# Mutating a minibinder against a plasmid stabilization protein

The target is a plasmid stabilization protein, or possibly one domain of it. Its binding site combines the face of a pair of helices with the neighbouring strands.

Target sequence: MAKEIKWSPRAMKGLEEICNFISQDSPHYSAVFAKRIFSIIQGIPDFPYAGRMVPEYGIGNLREKLYQDYRIVYRIKKDAIEIAAITHGARILKDIR

The binder is an 83-residue miniprotein.

Starting sequence: NPNVYVKVDLDVIKEVILLLIRMRGLLREYRRKKAAGEPIDEEEFERKKEELLKEYDDLKRDNPFLFEIHGPPPELYKELKNA

The two are predicted to dock like this:
């Protein structure tokens, strides 16, 4: 059974900020980028532990998928996948646990 | 210290993000043409603007809790409406 996906305000804002940044150069590519992020997220419930552990924390249920230089950080719960952050890979993850 | 998490249909979140991209793109292109002195089809701009603002209003009406927590910034909506 696939777990349901829940979104944090932080993840939503992060995706908005990235898409806004990309759209300054290419609104078309920003839309392509967003659609790819959603496709990756939609697949997470099928294999939740396939994402690597977030190296800053080393917690088994805090995982990430990488797309280009961006990180899709999620937490695995009993009944849900919680999208915790979407951010550039050079940024330090704070207050996510 | 868990964050607040909201169950939302992934298709709705995708629609919101794509709408934001289109709103920003329309406003940016309009401002670029104005600044460059290029001809602008003002009727086409107004039609596209009205369409995007209607989509925003419809998504907000159908998903009010999401938009109060996760929705597009009010500044973008106001900027587009007033352009």
């Amino acid at each position: 059974m696939a777990k349901e996906i829940k979104w944090s305000p932080r993840a939503m804002k992060g995706l908005e900020e990235i898409c806004n940044f990309i759209s300054q150069d290419s609104p078309h590519y920003s839309a392509v980028f967003a659609k790819r992020i959603f496709s990756i997220i939609q697949g997470i419930p099928d294999f939740p532990y396939a994402g690597r552990m977030v190296p800053e924390y080393g917690i088994g249920n805090l995982r990430e998928k990488l797309y280009q230089d961006y990180r899709i950080v999620y937490r695995i719960k009993k009944d849900a996948i919680e999208i915790a952050a979407i951010t550039h890979g050079a940024r330090i993850l704070k207050d996510i646990r | 210290n868990p964050n607040v998490y909201v169950k939302v249909d992934l298709d709705v979140i995708k629609e919101v993000i794509l709408l934001l991209i289109r709103m920003r793109g329309l406003l940016r292109e309009y401002r670029r043409k104005k600044a460059a002195g290029e001809p602008i089809d003002e009727e086409e701009f107004e039609r596209k603007k009205e369409e995007l603002l209607k989509e925003y209003d419809d998504l907000k009406r159908d998903n009010p809790f999401l938009f109060e927590i996760h929705g597009p910034p009010p500044e973008l909506y106001k900027e587009l409406k007033n352009a």

The binder's N-terminal loop makes a backbone hydrogen bond with target W7. Its first helix crosses a hydrophobic patch formed by target W7, M12 and F38, then continues toward the polar E16, N20 and S23.

All structures and effects on binding described here are computed, and none has been tested experimentally. Each round mutates the template, meaning the best design so far, and is judged against it.

## Round 1: Y5W/L18E

Against the template, the Y5W/L18E variant loses heavily on predicted affinity. In the template, binder Y5 lies against the target's strands and hydrogen-bonds to R75, while binder L18 rests on target A31 and K35. The variant cannot be placed reliably, so its contacts are unknown. A larger ring may crowd the strands, or a charge may disturb the helix packing, but the two effects cannot be separated.

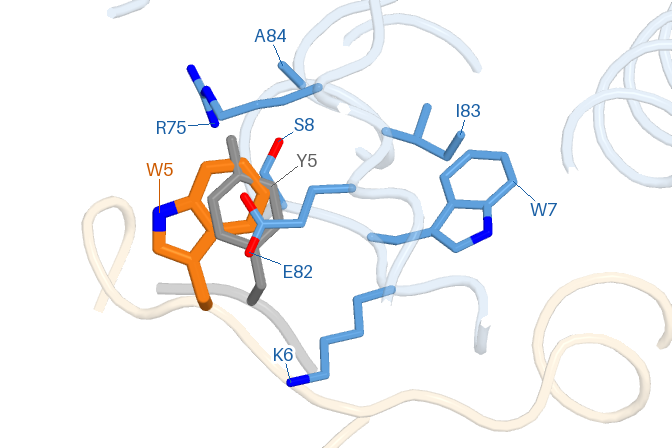
Y5W near target K6, W7, R75 and E82, with the old side chain in gray, the new one in orange and target residues in blue. Dashes in these pictures mark polar contacts in a single prediction; the text counts only contacts that most of the models share.

## Round 2: Y5H/K14Y/H70I

Following Y5H/K14Y/H70I, the complex is predicted to be less stable. Besides replacing Y5, these mutations alter binder K14, which leans on target F38, and binder H70, which meets target S8, P9 and M12. No dependable structure emerges to show which change does the harm, and the starting design remains the template.

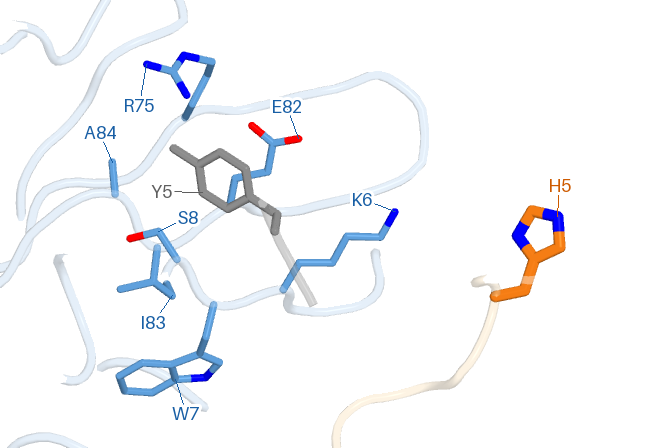
Y5H laid onto the template's pose, beside target K6, W7, R75 and E82.

## Round 3: P73D

Following P73D, the modelled complex shows improved binding. The loop proline has no consistent target contact, whereas the aspartate hydrogen-bonds through its backbone to target E16. Binder H70 also gains a hydrogen bond to E16. Replacing proline frees a backbone NH, which may outweigh the cost of bringing two negative charges together. P73D is carried forward.

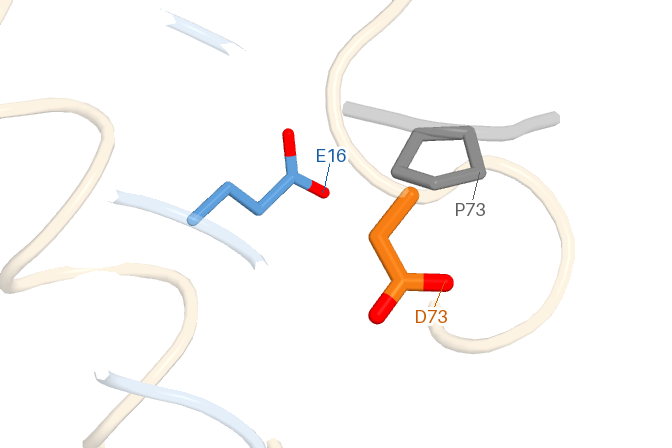
P73D beside target E16.

## Round 4: I17D/L20K

Here I17D/L20K is examined, and predicted binding is greatly diminished. In the template, binder I17 nestles among target L15, E16, C19 and F38, and binder L20 lies against E16. The variant's position on the target is uncertain. Lysine could in principle pair with E16, so burying aspartate among mostly nonpolar groups is the likelier problem, although neither mutation is tested alone.

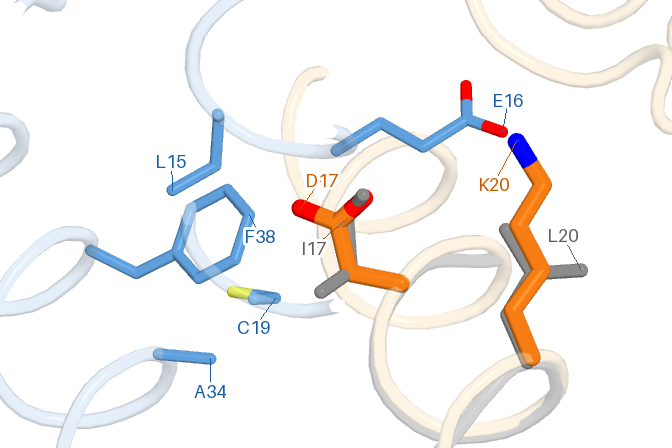
I17D/L20K laid onto the template's pose, with target L15, E16, C19 and F38.

## Round 5: L18F/I21H/P72N

Here L18F/I21H/P72N sharply lowers predicted binding. Binder I21 ordinarily fits against target C19, P27, S30 and A31, with binder L18 alongside, while binder P72 only grazes target E16. Rings may fit poorly where aliphatic side chains sit between the helices, but there is no trustworthy model of this complex to confirm it.

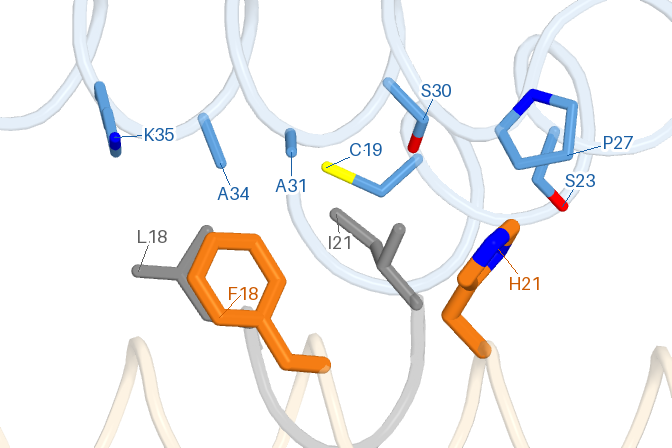
I21H and L18F with target C19, P27, S30, A31 and K35.

## Round 6: D11G

Against the template, the D11G variant roughly ties on predicted affinity. Binder D11 just brushes target Q42, and glycine makes no lasting contact. There appears to be little interaction to lose, and the template keeps its aspartate.

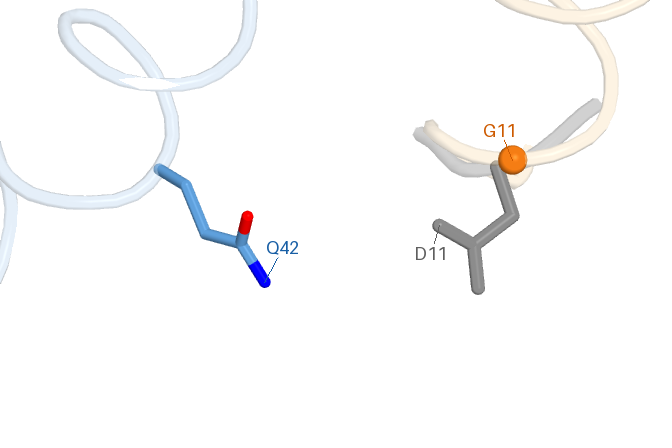
D11G beside target Q42.

## Round 7: I13F

Following I13F, the complex is predicted to be far more stable. In the template, binder I13 touches target W7 and F38. Phenylalanine keeps both and also reaches M12, while binder V8 gains contact with W7. Some packing is lost elsewhere, but fuller coverage of this aromatic and sulfur-containing patch probably more than compensates. I13F joins the template.

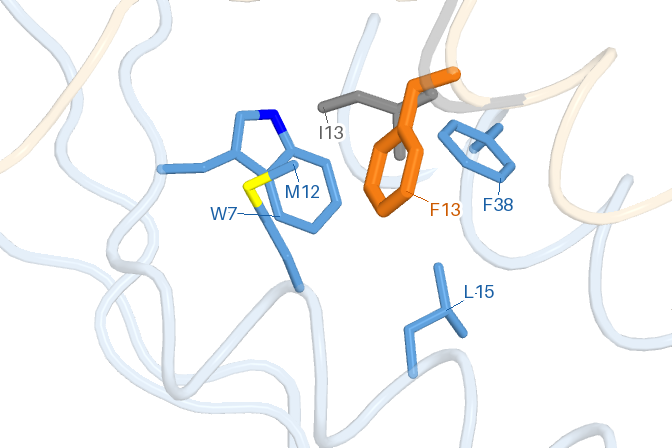
I13F among target W7, M12, L15 and F38.

## Round 8: Y5A/L10T

Following Y5A/L10T, the modelled complex shows improved binding. Alanine retains the tyrosine's contacts with target K6 and E82 but gives up W7, S8 and A84. Threonine preserves the leucine's packing against target W7, F38 and Q42 and adds a hydrogen bond to W7.

New hydrogen bonds also link binder P2 and N3 to target R10, and binder D11 to target Q42. A small residue at position 5 may let the loop settle more favourably, though either mutation could account for the gain. Both are kept.

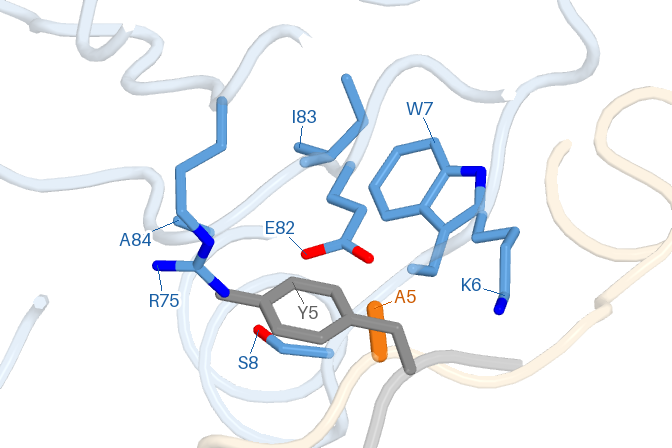
Y5A near target K6, W7, S8, E82 and A84.

## Round 9: F13L/R28M/P72H

Here F13L/R28M/P72H is examined, and predicted binding is enhanced. Leucine reaches target W7, M12 and F38, as phenylalanine does. At binder position 28, hydrogen bonds to the backbone of target Q24 and D25 give way to methionine packing along S23, Q24 and P27. Binder H72 hydrogen-bonds to target E16, which the proline hardly reaches, and binder D73 now bonds to target N20.

All three mutations enter the template. Because they arrive together, the result does not establish that leucine is better than phenylalanine.

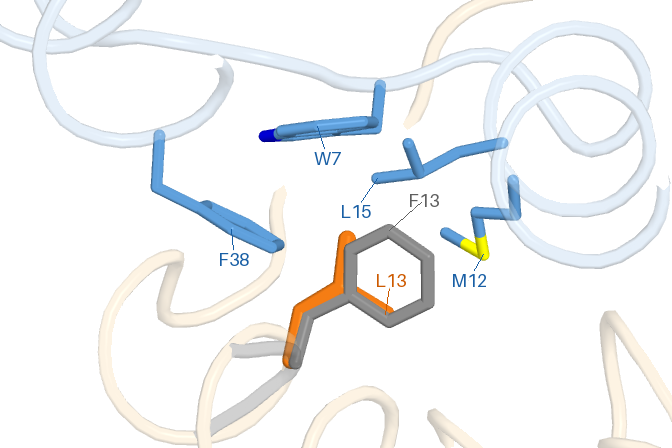
F13L among target W7, M12, L15 and F38.

## Round 10: D11N

Here D11N keeps predicted binding about steady. Aspartate and asparagine both hydrogen-bond to target Q42, suggesting that this contact does not need a charge. The template is unchanged.

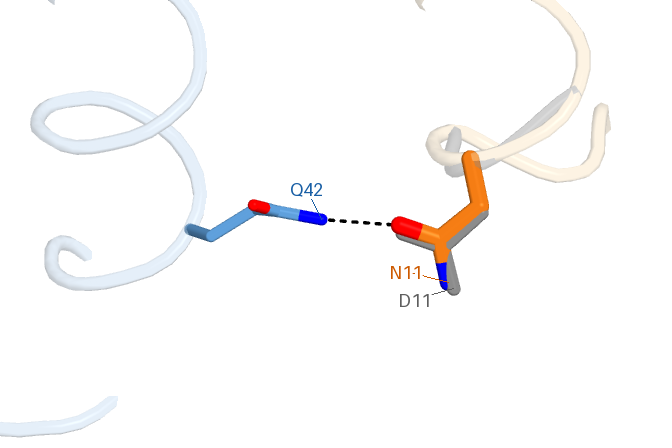
D11N beside target Q42.

## Round 11: H70F

Against the template, the H70F variant comes out about level on predicted affinity. Binder H70 touches target M12 and K13 and hydrogen-bonds to E16, whereas phenylalanine simply rests against M12 and E16. A new hydrogen bond from the backbone of binder D73 to E16 may offset the loss. Histidine stays.

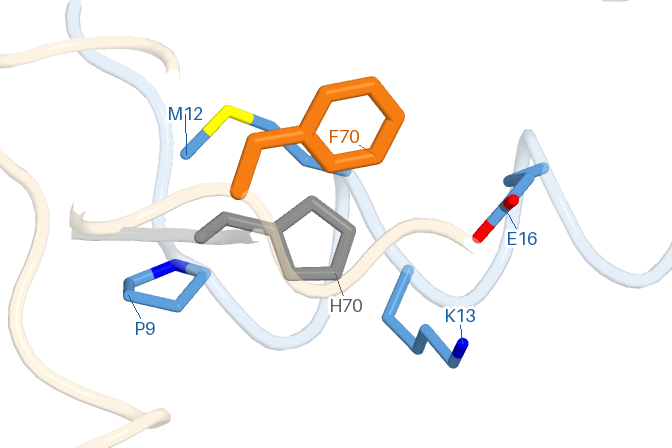
H70F with target P9, M12, K13 and E16.

## Round 12: A5L

Following A5L, the complex is expected to be less stable. Leucine still meets target K6 and E82 but exchanges W7 for S8. Binder N3 loses its hydrogen bonds to target R10 and R75, and binder T10 loses its packing against W7. Extra bulk seems to displace the loop, consistent with the idea that a small side chain suits position 5.

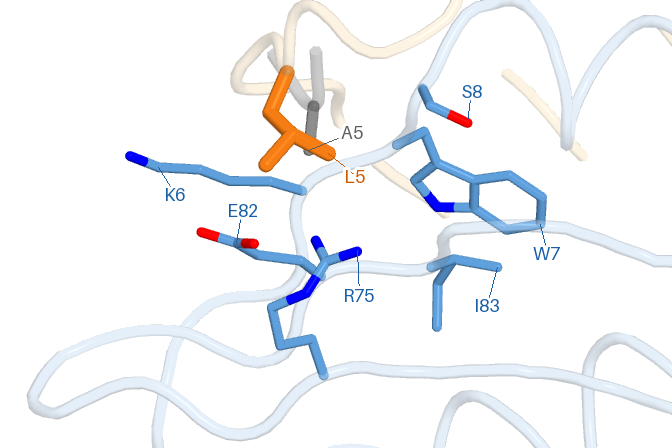
A5L near target K6, W7, S8, R75 and E82.

## Round 13: D11F/L13V/D73R

Following D11F/L13V/D73R, the modelled complex shows impaired binding. Binder F11 cannot keep the hydrogen bond to target Q42, and binder V13 still touches the hydrophobic patch but offers less surface. Binder R73 trades the bond to target N20 for a salt bridge with E16, while binder H72 loses its own bond to E16. The salt bridge apparently fails to repay these combined changes, and none is adopted.

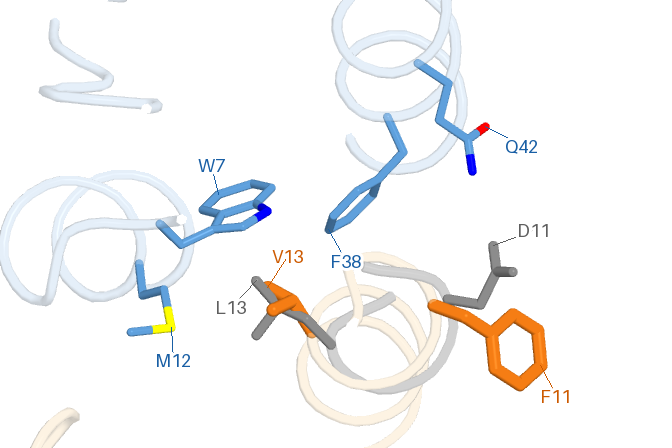
L13V and D11F with target W7, M12, F38 and Q42.

## Round 14: L13D

Here L13D is examined, and computed binding is severely diminished. Aspartate retains contact with target M12 but loses W7 and F38, and neighbouring binder residues V8 and T10 also lose packing. A short, charged side chain is costly to remove from water and covers aromatic rings poorly, which probably explains the large effect of this single mutation.

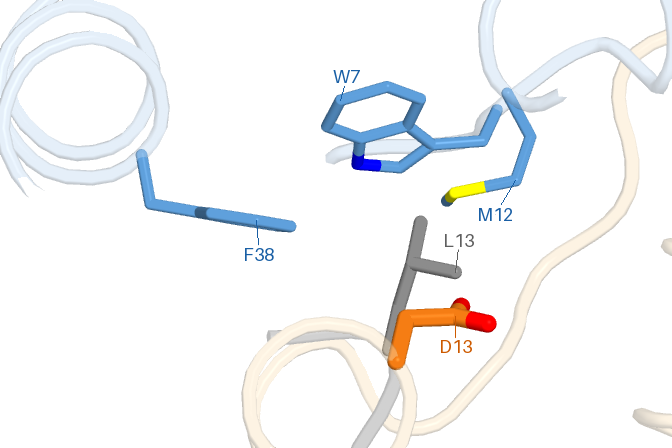
L13D with target W7, M12 and F38.

## Round 15: K14M/L18H

Here K14M/L18H leaves predicted binding essentially steady. Methionine lies against target F38 as lysine does, suggesting that the lysine contributes mainly through its carbon chain. Histidine takes over the leucine's contacts with target A31 and K35. The pair is tolerated but not carried forward.

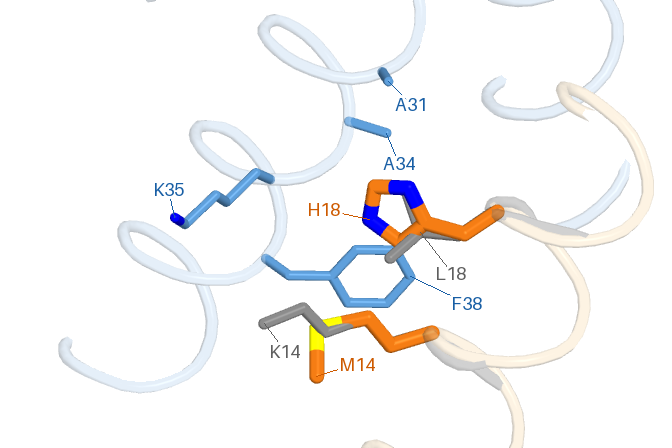
L18H and K14M with target A31, A34, K35 and F38.

## Round 16: G25Y

Against the template, the G25Y variant effectively ties on predicted affinity. Tyrosine settles against target P27, which glycine scarcely reaches. Aromatic rings often pair well with proline, and the contacts do not explain why this one brings no benefit. Glycine is retained.

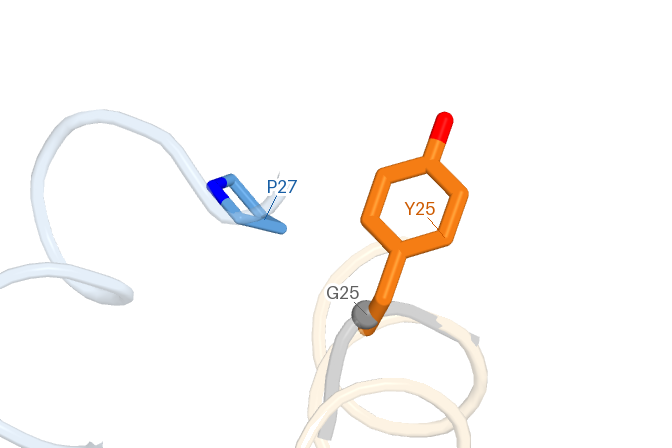
G25Y beside target P27.

## Round 17: R24H

Following R24H, the modelled complex is about equally stable. Binder R24 hydrogen-bonds to target N20 and lies along N20 and S23, whereas histidine keeps only the S23 contact. The hydrogen bond may be worth little because water competes for the same groups. The template keeps arginine.

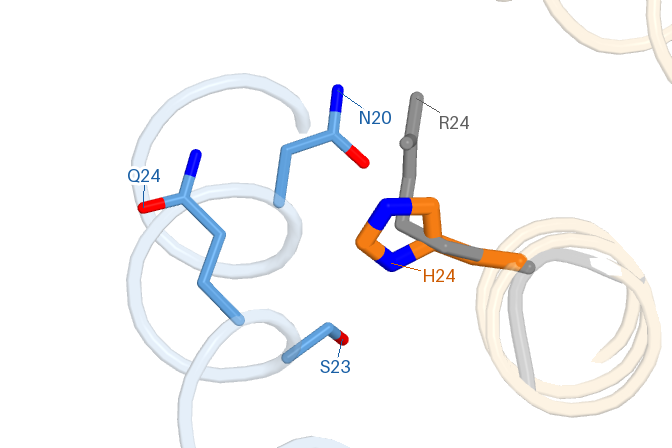
R24H with target N20, S23 and Q24.

## Round 18: V6F

Following V6F, the complex shows essentially unchanged predicted binding. Both residues make the same backbone hydrogen bond with target W7, and phenylalanine adds contact with target P9. This position seems to act mainly through its backbone, and valine remains.

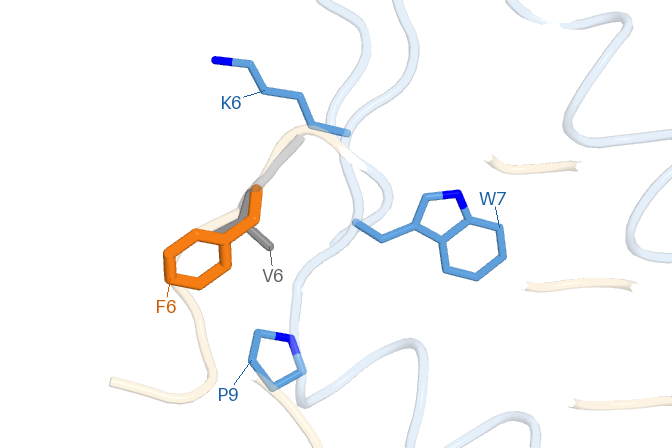
V6F with target K6, W7 and P9.

## The final design

The best design is the variant from round 9. It carries Y5A/L10T/I13L/R28M/P72H/P73D relative to the starting design and is predicted to bind far better, with an interface modelled at high confidence.

Final sequence: NPNVAVKVDTDVLKEVILLLIRMRGLLMEYRRKKAAGEPIDEEEFERKKEELLKEYDDLKRDNPFLFEIHGHDPELYKELKNA

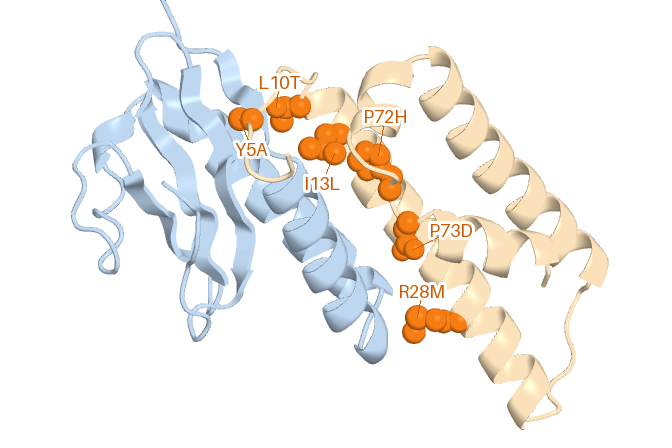
The whole final complex, with the target in pale blue, the binder in pale orange and side chains that differ from the start as orange spheres.

## What this target wants from a binder

The predictions favour a helix with a hydrophobic centre. The clearest requirement is at binder position 13, where phenylalanine or leucine spans target W7, M12 and F38. Binder I17 and I21 extend this nonpolar face, although the evidence for keeping them comes from combined mutations.

Around that centre, the models favour hydrogen bonding. A small residue at binder position 5 and threonine at 10 accompany bonds to target W7 and R10, with position 6 supplying backbone pairing. In the loop near the binder's C-terminus, histidine at 72 and aspartate at 73 engage target E16 and N20. Binder positions 6, 11, 14, 24, 25 and 70 each accept a substitution with little predicted change.

The predictions argue most strongly against aspartate in the hydrophobic patch. They also disfavour bulk at binder position 5, proline at 73 and, less certainly, charged or polar replacements at 17 and 21.